# Variants of a minibinder against a BlaI/MecI/CopY family transcriptional regulator

The target is a BlaI/MecI/CopY family transcriptional regulator from a Bdellovibrionales bacterium.

Target sequence: MAKASLGQQELEVLGLISDREPVSVREVAEAFAQSHGLARTTILTVMDRLRAKGYLSRKKSGGLFMYKTCQKKSQVLRHQVKDFVEKNLGGYVSPFLAYLSDEKVKLDEDELAELKRLIARYENDEQKEAGQ

Starting binder: QSLLDIVEIIIEQAEKKAKKDNSPESQEKIAAIFGFSLLILVNSIEKGEDKKKIKKILKLLTKAARKVFKNNPPLLKQLEPFFKFVESMLYSNQ

In silico complex, binder last:
Amino acid sequence: MAKASLGQQELEVLGLISDREPVSVREVAEAFAQSHGLARTTILTVMDRLRAKGYLSRKKSGGLFMYKTCQKKSQVLRHQVKDFVEKNLGGYVSPFLAYLSDEKVKLDEDELAELKRLIARYENDEQKEAGQ
Amino acid sequence: QSLLDIVEIIIEQAEKKAKKDNSPESQEKIAAIFGFSLLILVNSIEKGEDKKKIKKILKLLTKAARKVFKNNPPLLKQLEPFFKFVESMLYSNQ
């Protein structure tokens, strides 16, 4: 399943959950009340949207729903960058590689190999998650 | 030189291109390049590279985005959460 884009609140909530999982809605709401002043009902709505979008899973434990992220923070950012590029450019990596080719700075063999691996991780991480 | 050093060059070249071509199409290409530059920063964080250098480059990238996209608030609105997300990864204790 392709991952939908995330708004600012969704990214912030997802990042906090990733650091503290497994967490309840109450725990997330308490953390955000101190730092952002968000109401518990807002946090519940954001977490439900994240779950519907496939970024969170939950299970019942001791009478409470406990939430976990489905991906690492780096995987989340890679998906969001991909979605951003698709919405704004209609393409993926080709404009980035073309841009680097137009620069006066030459990549050595190790740098080019590292860049190709980073790009492959970006594309392959989506495929692995879809296949599970 | 590392991929992290290349981000500073990317920023400089993006600002030069924005001066020559301020079209929506050019801005969209530059925005994608900034998005991929954020992935380079994430890779550097995961490899445990110098956090002070990463913070400096993230700040430069943020400033450049505000300059390049000042007349394109929708692109800024989409990019700024990514900058904050990467910044949060720098302050994480895991």

Every structure and every effect on binding described here is computed, and none is measured.

## F82L

In helix 4 of the binder, F82 rests against target L77, Q80, V81 and F84. Is the F82L variant going to bind the target worse than the starting design?

Prediction: No, better, and it becomes the current lead. Leucine keeps only the contacts with target L77 and Q80, so the contacts do not explain the gain. A smaller, more flexible hydrophobic side chain may simply fit more comfortably.

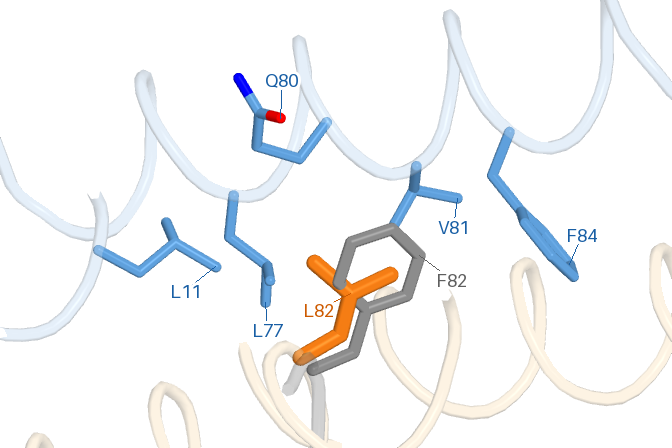
The F82L swap, with the old side chain gray, the new one orange, and target L77, Q80, V81 and F84 in blue. Only one of the repeated predictions is pictured each time, with dashes for its possible hydrogen bonds; the text counts only contacts that most of the models share.

## L3R and K84N

Binder L3, in helix 1, lies against target E111, E114 and L115, while K84, in helix 4, grazes target Q8. If L3R and K84N went into the current lead, would the complex be more or less stable?

Prediction: Less stable, so neither swap is kept. R3 touches only target E111, with a backbone hydrogen bond, and N84 still grazes Q8. Binder K17 and K47 lose their salt bridges, and L39 loses target Y122. Giving up leucine's hydrophobic contact may unsettle helix 1, though the swaps are not separated.

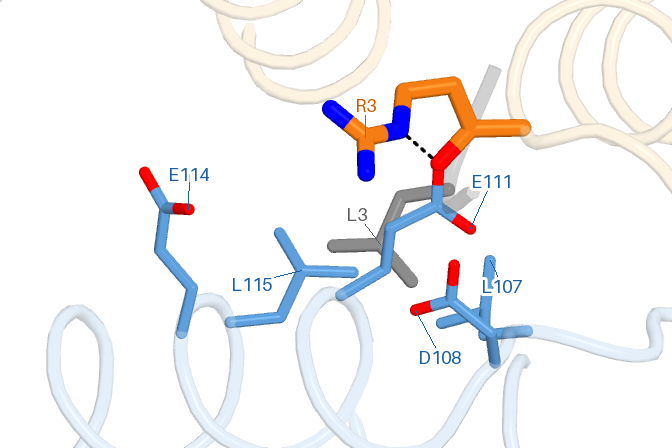
L3R beside target E111, E114 and L115.

## E46D

Binder E46, in helix 2, hydrogen bonds to target S74 and forms salt bridges with R78 and R121. In the computational model, does E46D tighten or loosen the complex?

Prediction: Neither; the complex is about as stable, and the current lead stands. The shorter aspartate loses both salt bridges and only brushes target S74. These bonds apparently add little, perhaps because water competes for the charged groups.

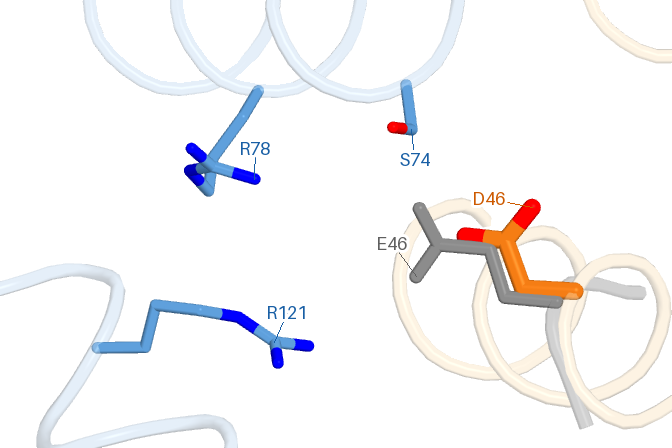
E46D beside target S74, R78 and R121.

## S2I and F36L

Binder S2, in the N-terminal loop, has slight contact with target E111. F36, in helix 2, sits against target F96, L118, I119 and Y122. Are S2I and F36L worth making?

Prediction: Probably not; binding is expected to fall sharply, and both are dropped. I2 settles against target E111, but L36 retains only F96. The likelier culprit is F36L, since leucine seems too small to span the hydrophobic patch that the ring covers.

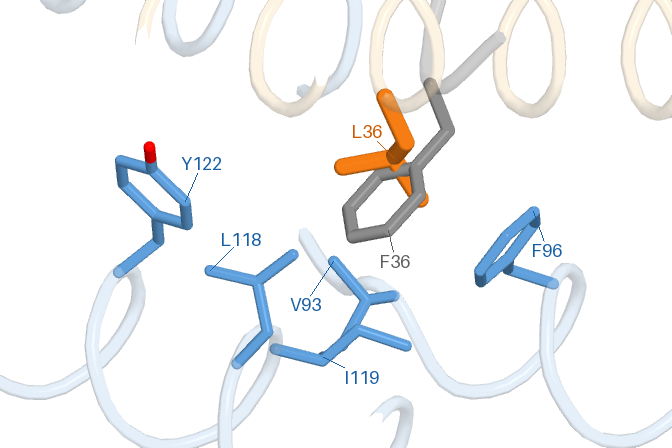
F36L among target F96, L118, I119 and Y122.

## L79F

Binder L79, in helix 4, leans on target F84. Does L79F compromise binding relative to the current lead?

Prediction: Yes, it does, so leucine stays. F79 touches the same target residue and gains no other partner. The contacts leave the loss unexplained, although the larger ring may crowd its neighbours.

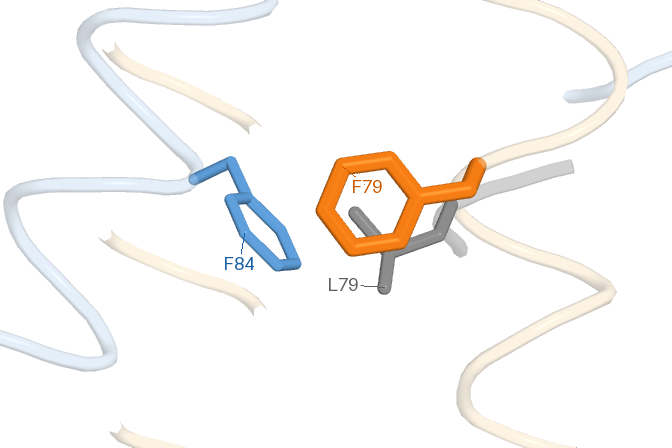
L79F next to target F84.

## I10L and L82H

Binder I10, in helix 1, contacts target F96 and L100, and L82 contacts target L77 and Q80. What is the call on I10L with L82H: keep, cut or indifferent?

Prediction: Cut; computed binding is far worse. The model finds no reliable placement for the binder, so there are no new contacts to read. Polar histidine may be ill suited to a site that accepts phenylalanine and leucine, but the altered shape at position 10 could also matter.

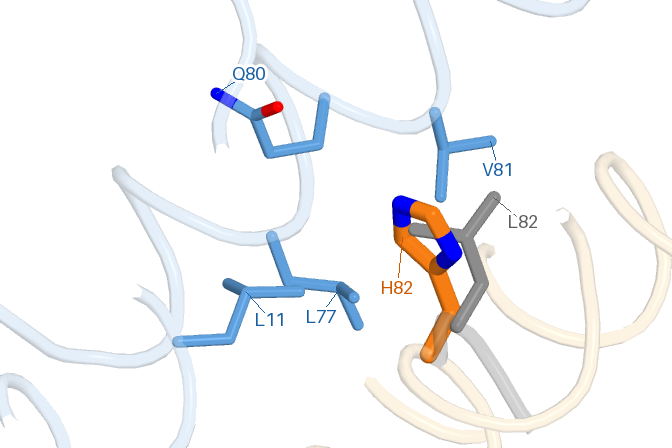
L82H near target L77, Q80 and V81.

## A31L, E46P and S92G

In helix 2, binder A31 touches target F84, and E46 engages S74, R78 and R121. Binder S92, in the C-terminal loop, hydrogen bonds to target K73. Is the variant with A31L, E46P and S92G going to bind worse?

Prediction: Yes, much worse, and it is discarded. The binder has no dependable docked position. Since E46D sheds the salt bridges harmlessly, a likelier cause is proline distorting helix 2, as it cannot donate a backbone hydrogen bond. Added bulk at 31 or flexibility at 92 may contribute.

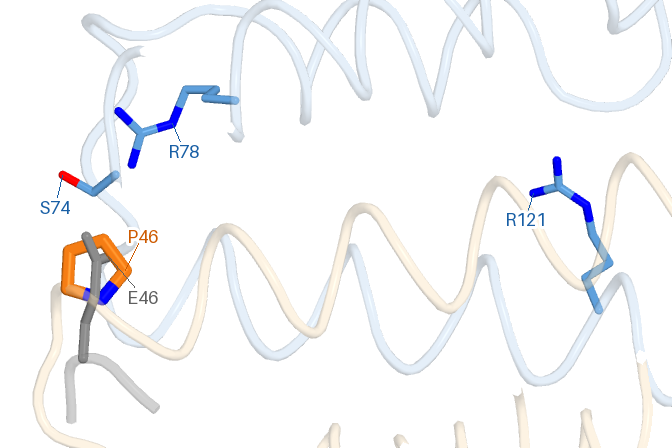
E46P near target S74, R78 and R121.

## A32G, L39W and S88H

In helix 2, binder A32 meets target L89, and L39 meets R78, V81 and Y122. Binder S88, in helix 4, skims target K73. With A32G, L39W and S88H, would the complex be more or less stable?

Prediction: More stable, and all three swaps enter the current lead. W39 keeps leucine's partners, adds target R121 and D125, and hydrogen bonds to the backbone of L118. H88 rests on target G15 and K73 and hydrogen bonds to D19 and the G15 backbone. G32 hardly reaches target L89.

Elsewhere, binder L38, I40 and L82 gain contacts with target V81, F96 and F84, respectively, while I6 loses L107. Both new rings plausibly help by combining broad packing with hydrogen bonding, but no single swap can be credited.

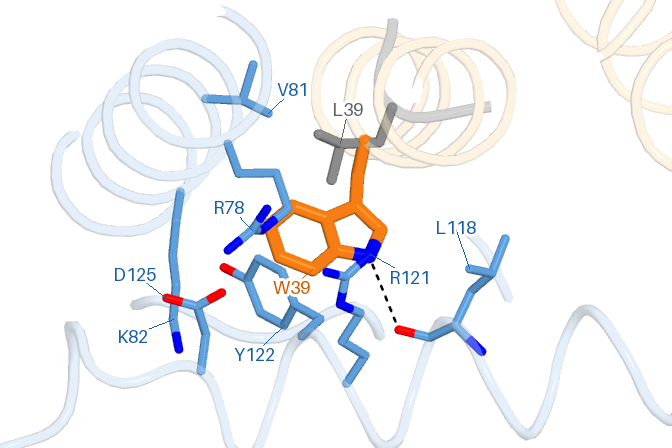
L39W among target R78, V81, L118, R121, Y122 and D125.

## Q13A

Binder Q13, in helix 1, lies against target Y99 and makes a backbone hydrogen bond with it. Does Q13A tighten or loosen the modelled complex?

Prediction: Neither to any clear degree, so the swap is not adopted. A13 loses the hydrogen bond but touches target Y99 and E103, and binder I6 regains L107. The long glutamine side chain seems dispensable.

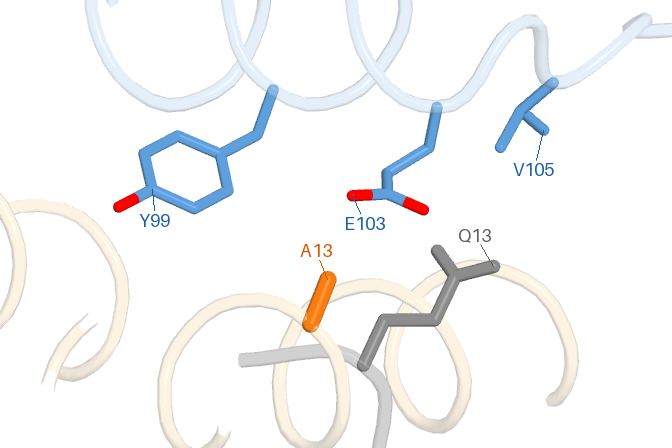
Q13A beside target Y99 and E103.

## F36I, K47A and N93H

Binder F36 now contacts target V93, F96, I119 and Y122. K47, also in helix 2, pairs with target E114 but lies near the like-charged R117. N93, in the binder's tail, has no lasting contact. Are F36I, K47A and N93H worth making?

Prediction: Probably not; a large drop in binding is expected, and the variant is set aside. I36 reaches only target V85 and F96, and neither A47 nor H93 holds a contact. Binder W39 loses target D125 and its hydrogen bond to L118, and I6 loses V105. Removing the ring at 36 may disturb the packing around it, though the lost salt bridge could share the blame.

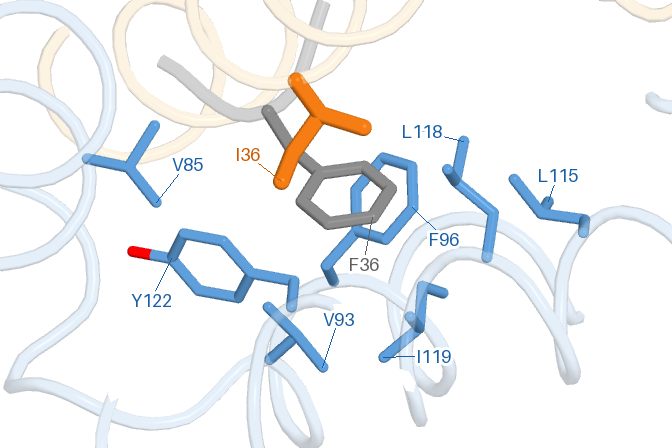
F36I among target V85, V93, F96, I119 and Y122.

## A14S

Binder A14, in helix 1, makes a backbone hydrogen bond with target Y99. Does A14S compromise binding?

Prediction: No, it roughly matches the current lead, which is retained. Serine preserves that bond and adds another to target Y99. The cost of drawing its hydroxyl away from water may cancel the benefit.

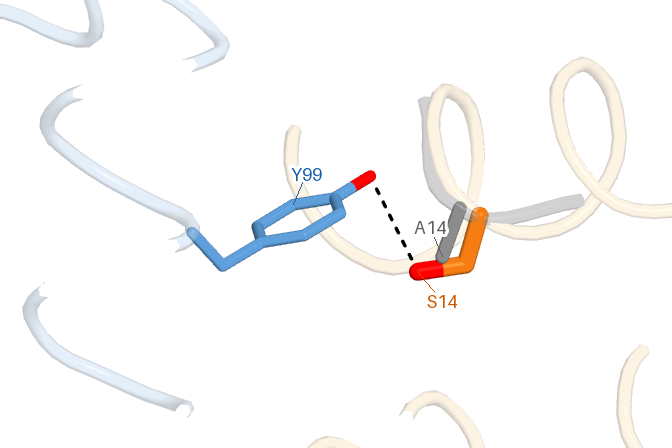
A14S next to target Y99.

## L75H and Q94W

Binder L75, in helix 4, rests on target F84, and the terminal Q94 just reaches target K73. Keep, cut or indifferent on L75H with Q94W?

Prediction: Cut; modelled binding worsens. H75 trades the contact with target F84 for a hydrogen bond to N88, and W94 finds no stable partner. The polar bond is probably a poor substitute for covering an aromatic ring, although the tryptophan may carry its own cost.

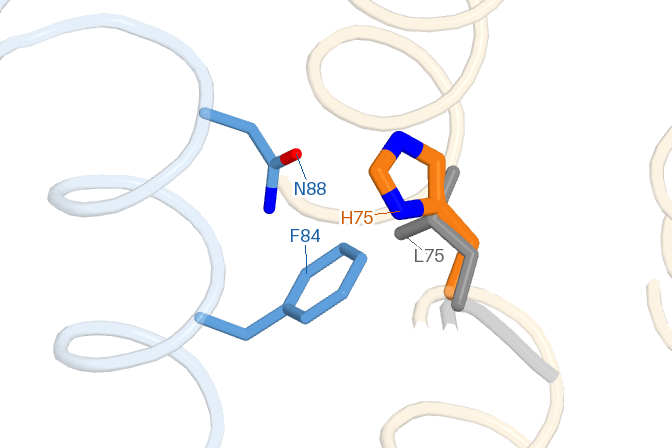
L75H beside target F84 and N88.

## V42T

Binder V42, in helix 2, touches target S74 and L77. Is the V42T variant going to bind worse?

Prediction: No, about equally, and valine stays. T42 keeps both contacts and adds target R78, while binder F85 loses G15. Threonine has nearly the shape of valine, and these partly polar surroundings seem to tolerate its hydroxyl.

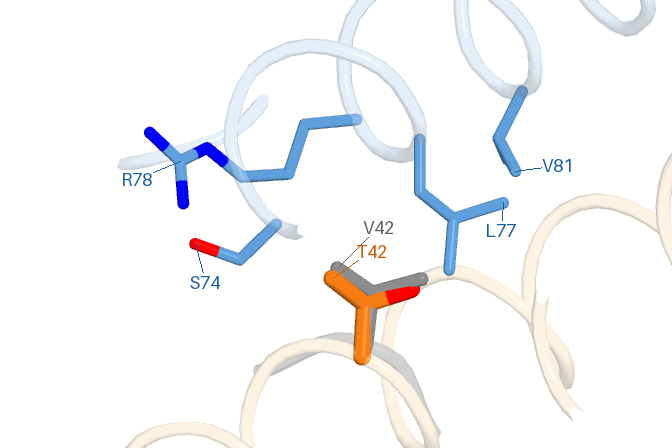
V42T beside target S74, L77 and R78.

## K47E and F85Y

Binder K47 sits between its salt-bridge partner, target E114, and the positive R117. Binder F85, in helix 4, nestles against target L11, G15, K73, V76 and L77. If K47E and F85Y went in, would the complex be more or less stable?

Prediction: Less stable, so the current lead is unchanged. E47 pairs with target R117 and now faces a like charge in E114. Y85 loses target G15 and V76. Binder Q78 also loses its hydrogen bond to target N88, while I6 regains L107. Because the charge reversal trades one pairing for another, a hydroxyl in a snug, mostly hydrophobic site is the more likely problem.

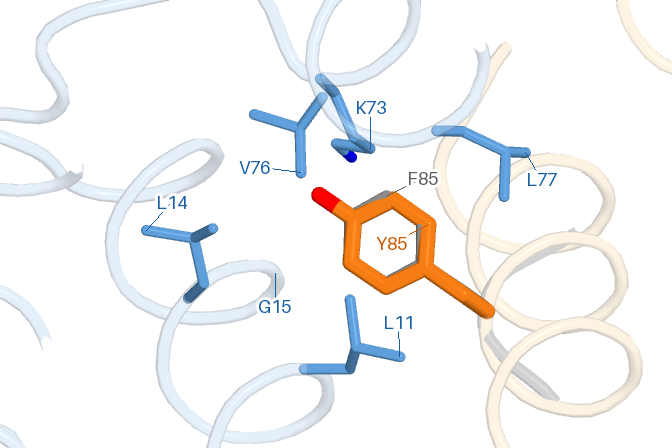
F85Y among target L11, G15, K73, V76 and L77.

## K84N and V86L

In helix 4, binder K84 makes glancing contact with target Q8, and V86 touches target L77. In the model, do K84N and V86L tighten or loosen the complex?

Prediction: They tighten it, and this variant becomes the current lead. N84 hydrogen bonds to target Q8, and L86 stays against L77. Leucine may fill the space better and favors a helix more than valine does. K84N also appears in the weaker L3R variant, where it forms no such bond, so its own contribution is uncertain.

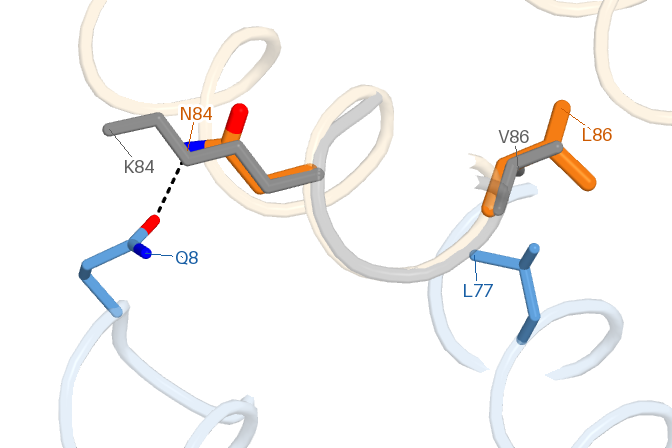
V86L and K84N with target L77 and Q8.

## K17L and F36L

Binder K17, in helix 1, forms a salt bridge with target E103, and F36 contacts target F96, L118, I119 and Y122. Are K17L and F36L worth making?

Prediction: Probably not; binding is expected to weaken, and neither is kept. L17 exchanges the salt bridge for contact with target Y99, and L36 only skims V85 and F96. Contacts shift along helix 1, with binder I6 moving from target V105 to L115 and I10 losing Y99. Every variant that replaces F36 fares worse, which suggests the ring matters, though it is never changed alone.

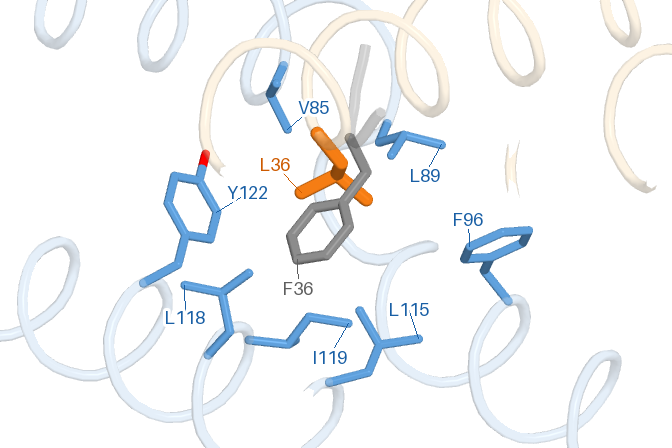
F36L among target V85, F96, L118, I119 and Y122.

## The resulting design

The best design carries A32G, L39W, F82L, K84N, V86L and S88H. It is predicted to bind far better than the start, with a confidently modelled interface.

Final binder: QSLLDIVEIIIEQAEKKAKKDNSPESQEKIAGIFGFSLWILVNSIEKGEDKKKIKKILKLLTKAARKVFKNNPPLLKQLEPLFNFLEHMLYSNQ

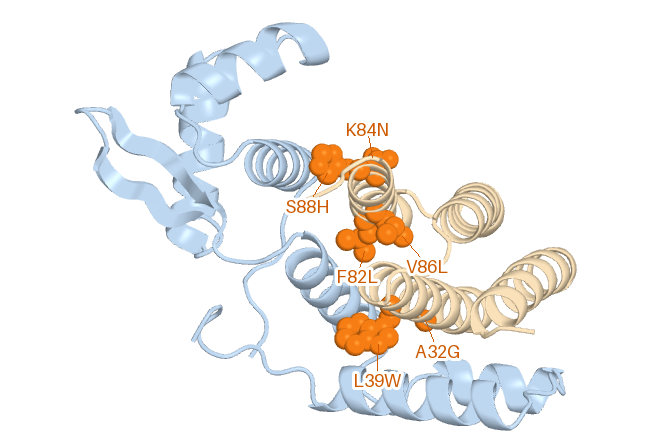
The whole final complex, with the target pale blue, the binder pale orange, and side chains that differ from the start as orange spheres.

## What the target wants

The predictions favor large aromatic side chains on binder helix 2: phenylalanine at 36 against target F96, L118, I119 and Y122, and tryptophan at 39 reaching from V81 to Y122 and D125. On helix 4, they favor phenylalanine at 85 against target L11, V76 and L77, with leucines at 75, 79, 82 and 86 covering F84 and L77. Binder L3 and I10 extend the hydrophobic surface to target L115, F96 and L100.

Polar groups fit at the margins, where binder H88 meets target D19 and N84 meets Q8. Positions 13, 14, 42 and 46 tolerate the modest swaps tried, with no predicted gain.

The predictions argue against extra bulk at 79. Less firmly, because these swaps come in combinations, they disfavor a smaller side chain at 36, proline within helix 2, and polar or charged groups at 3, 75, 82 and 85.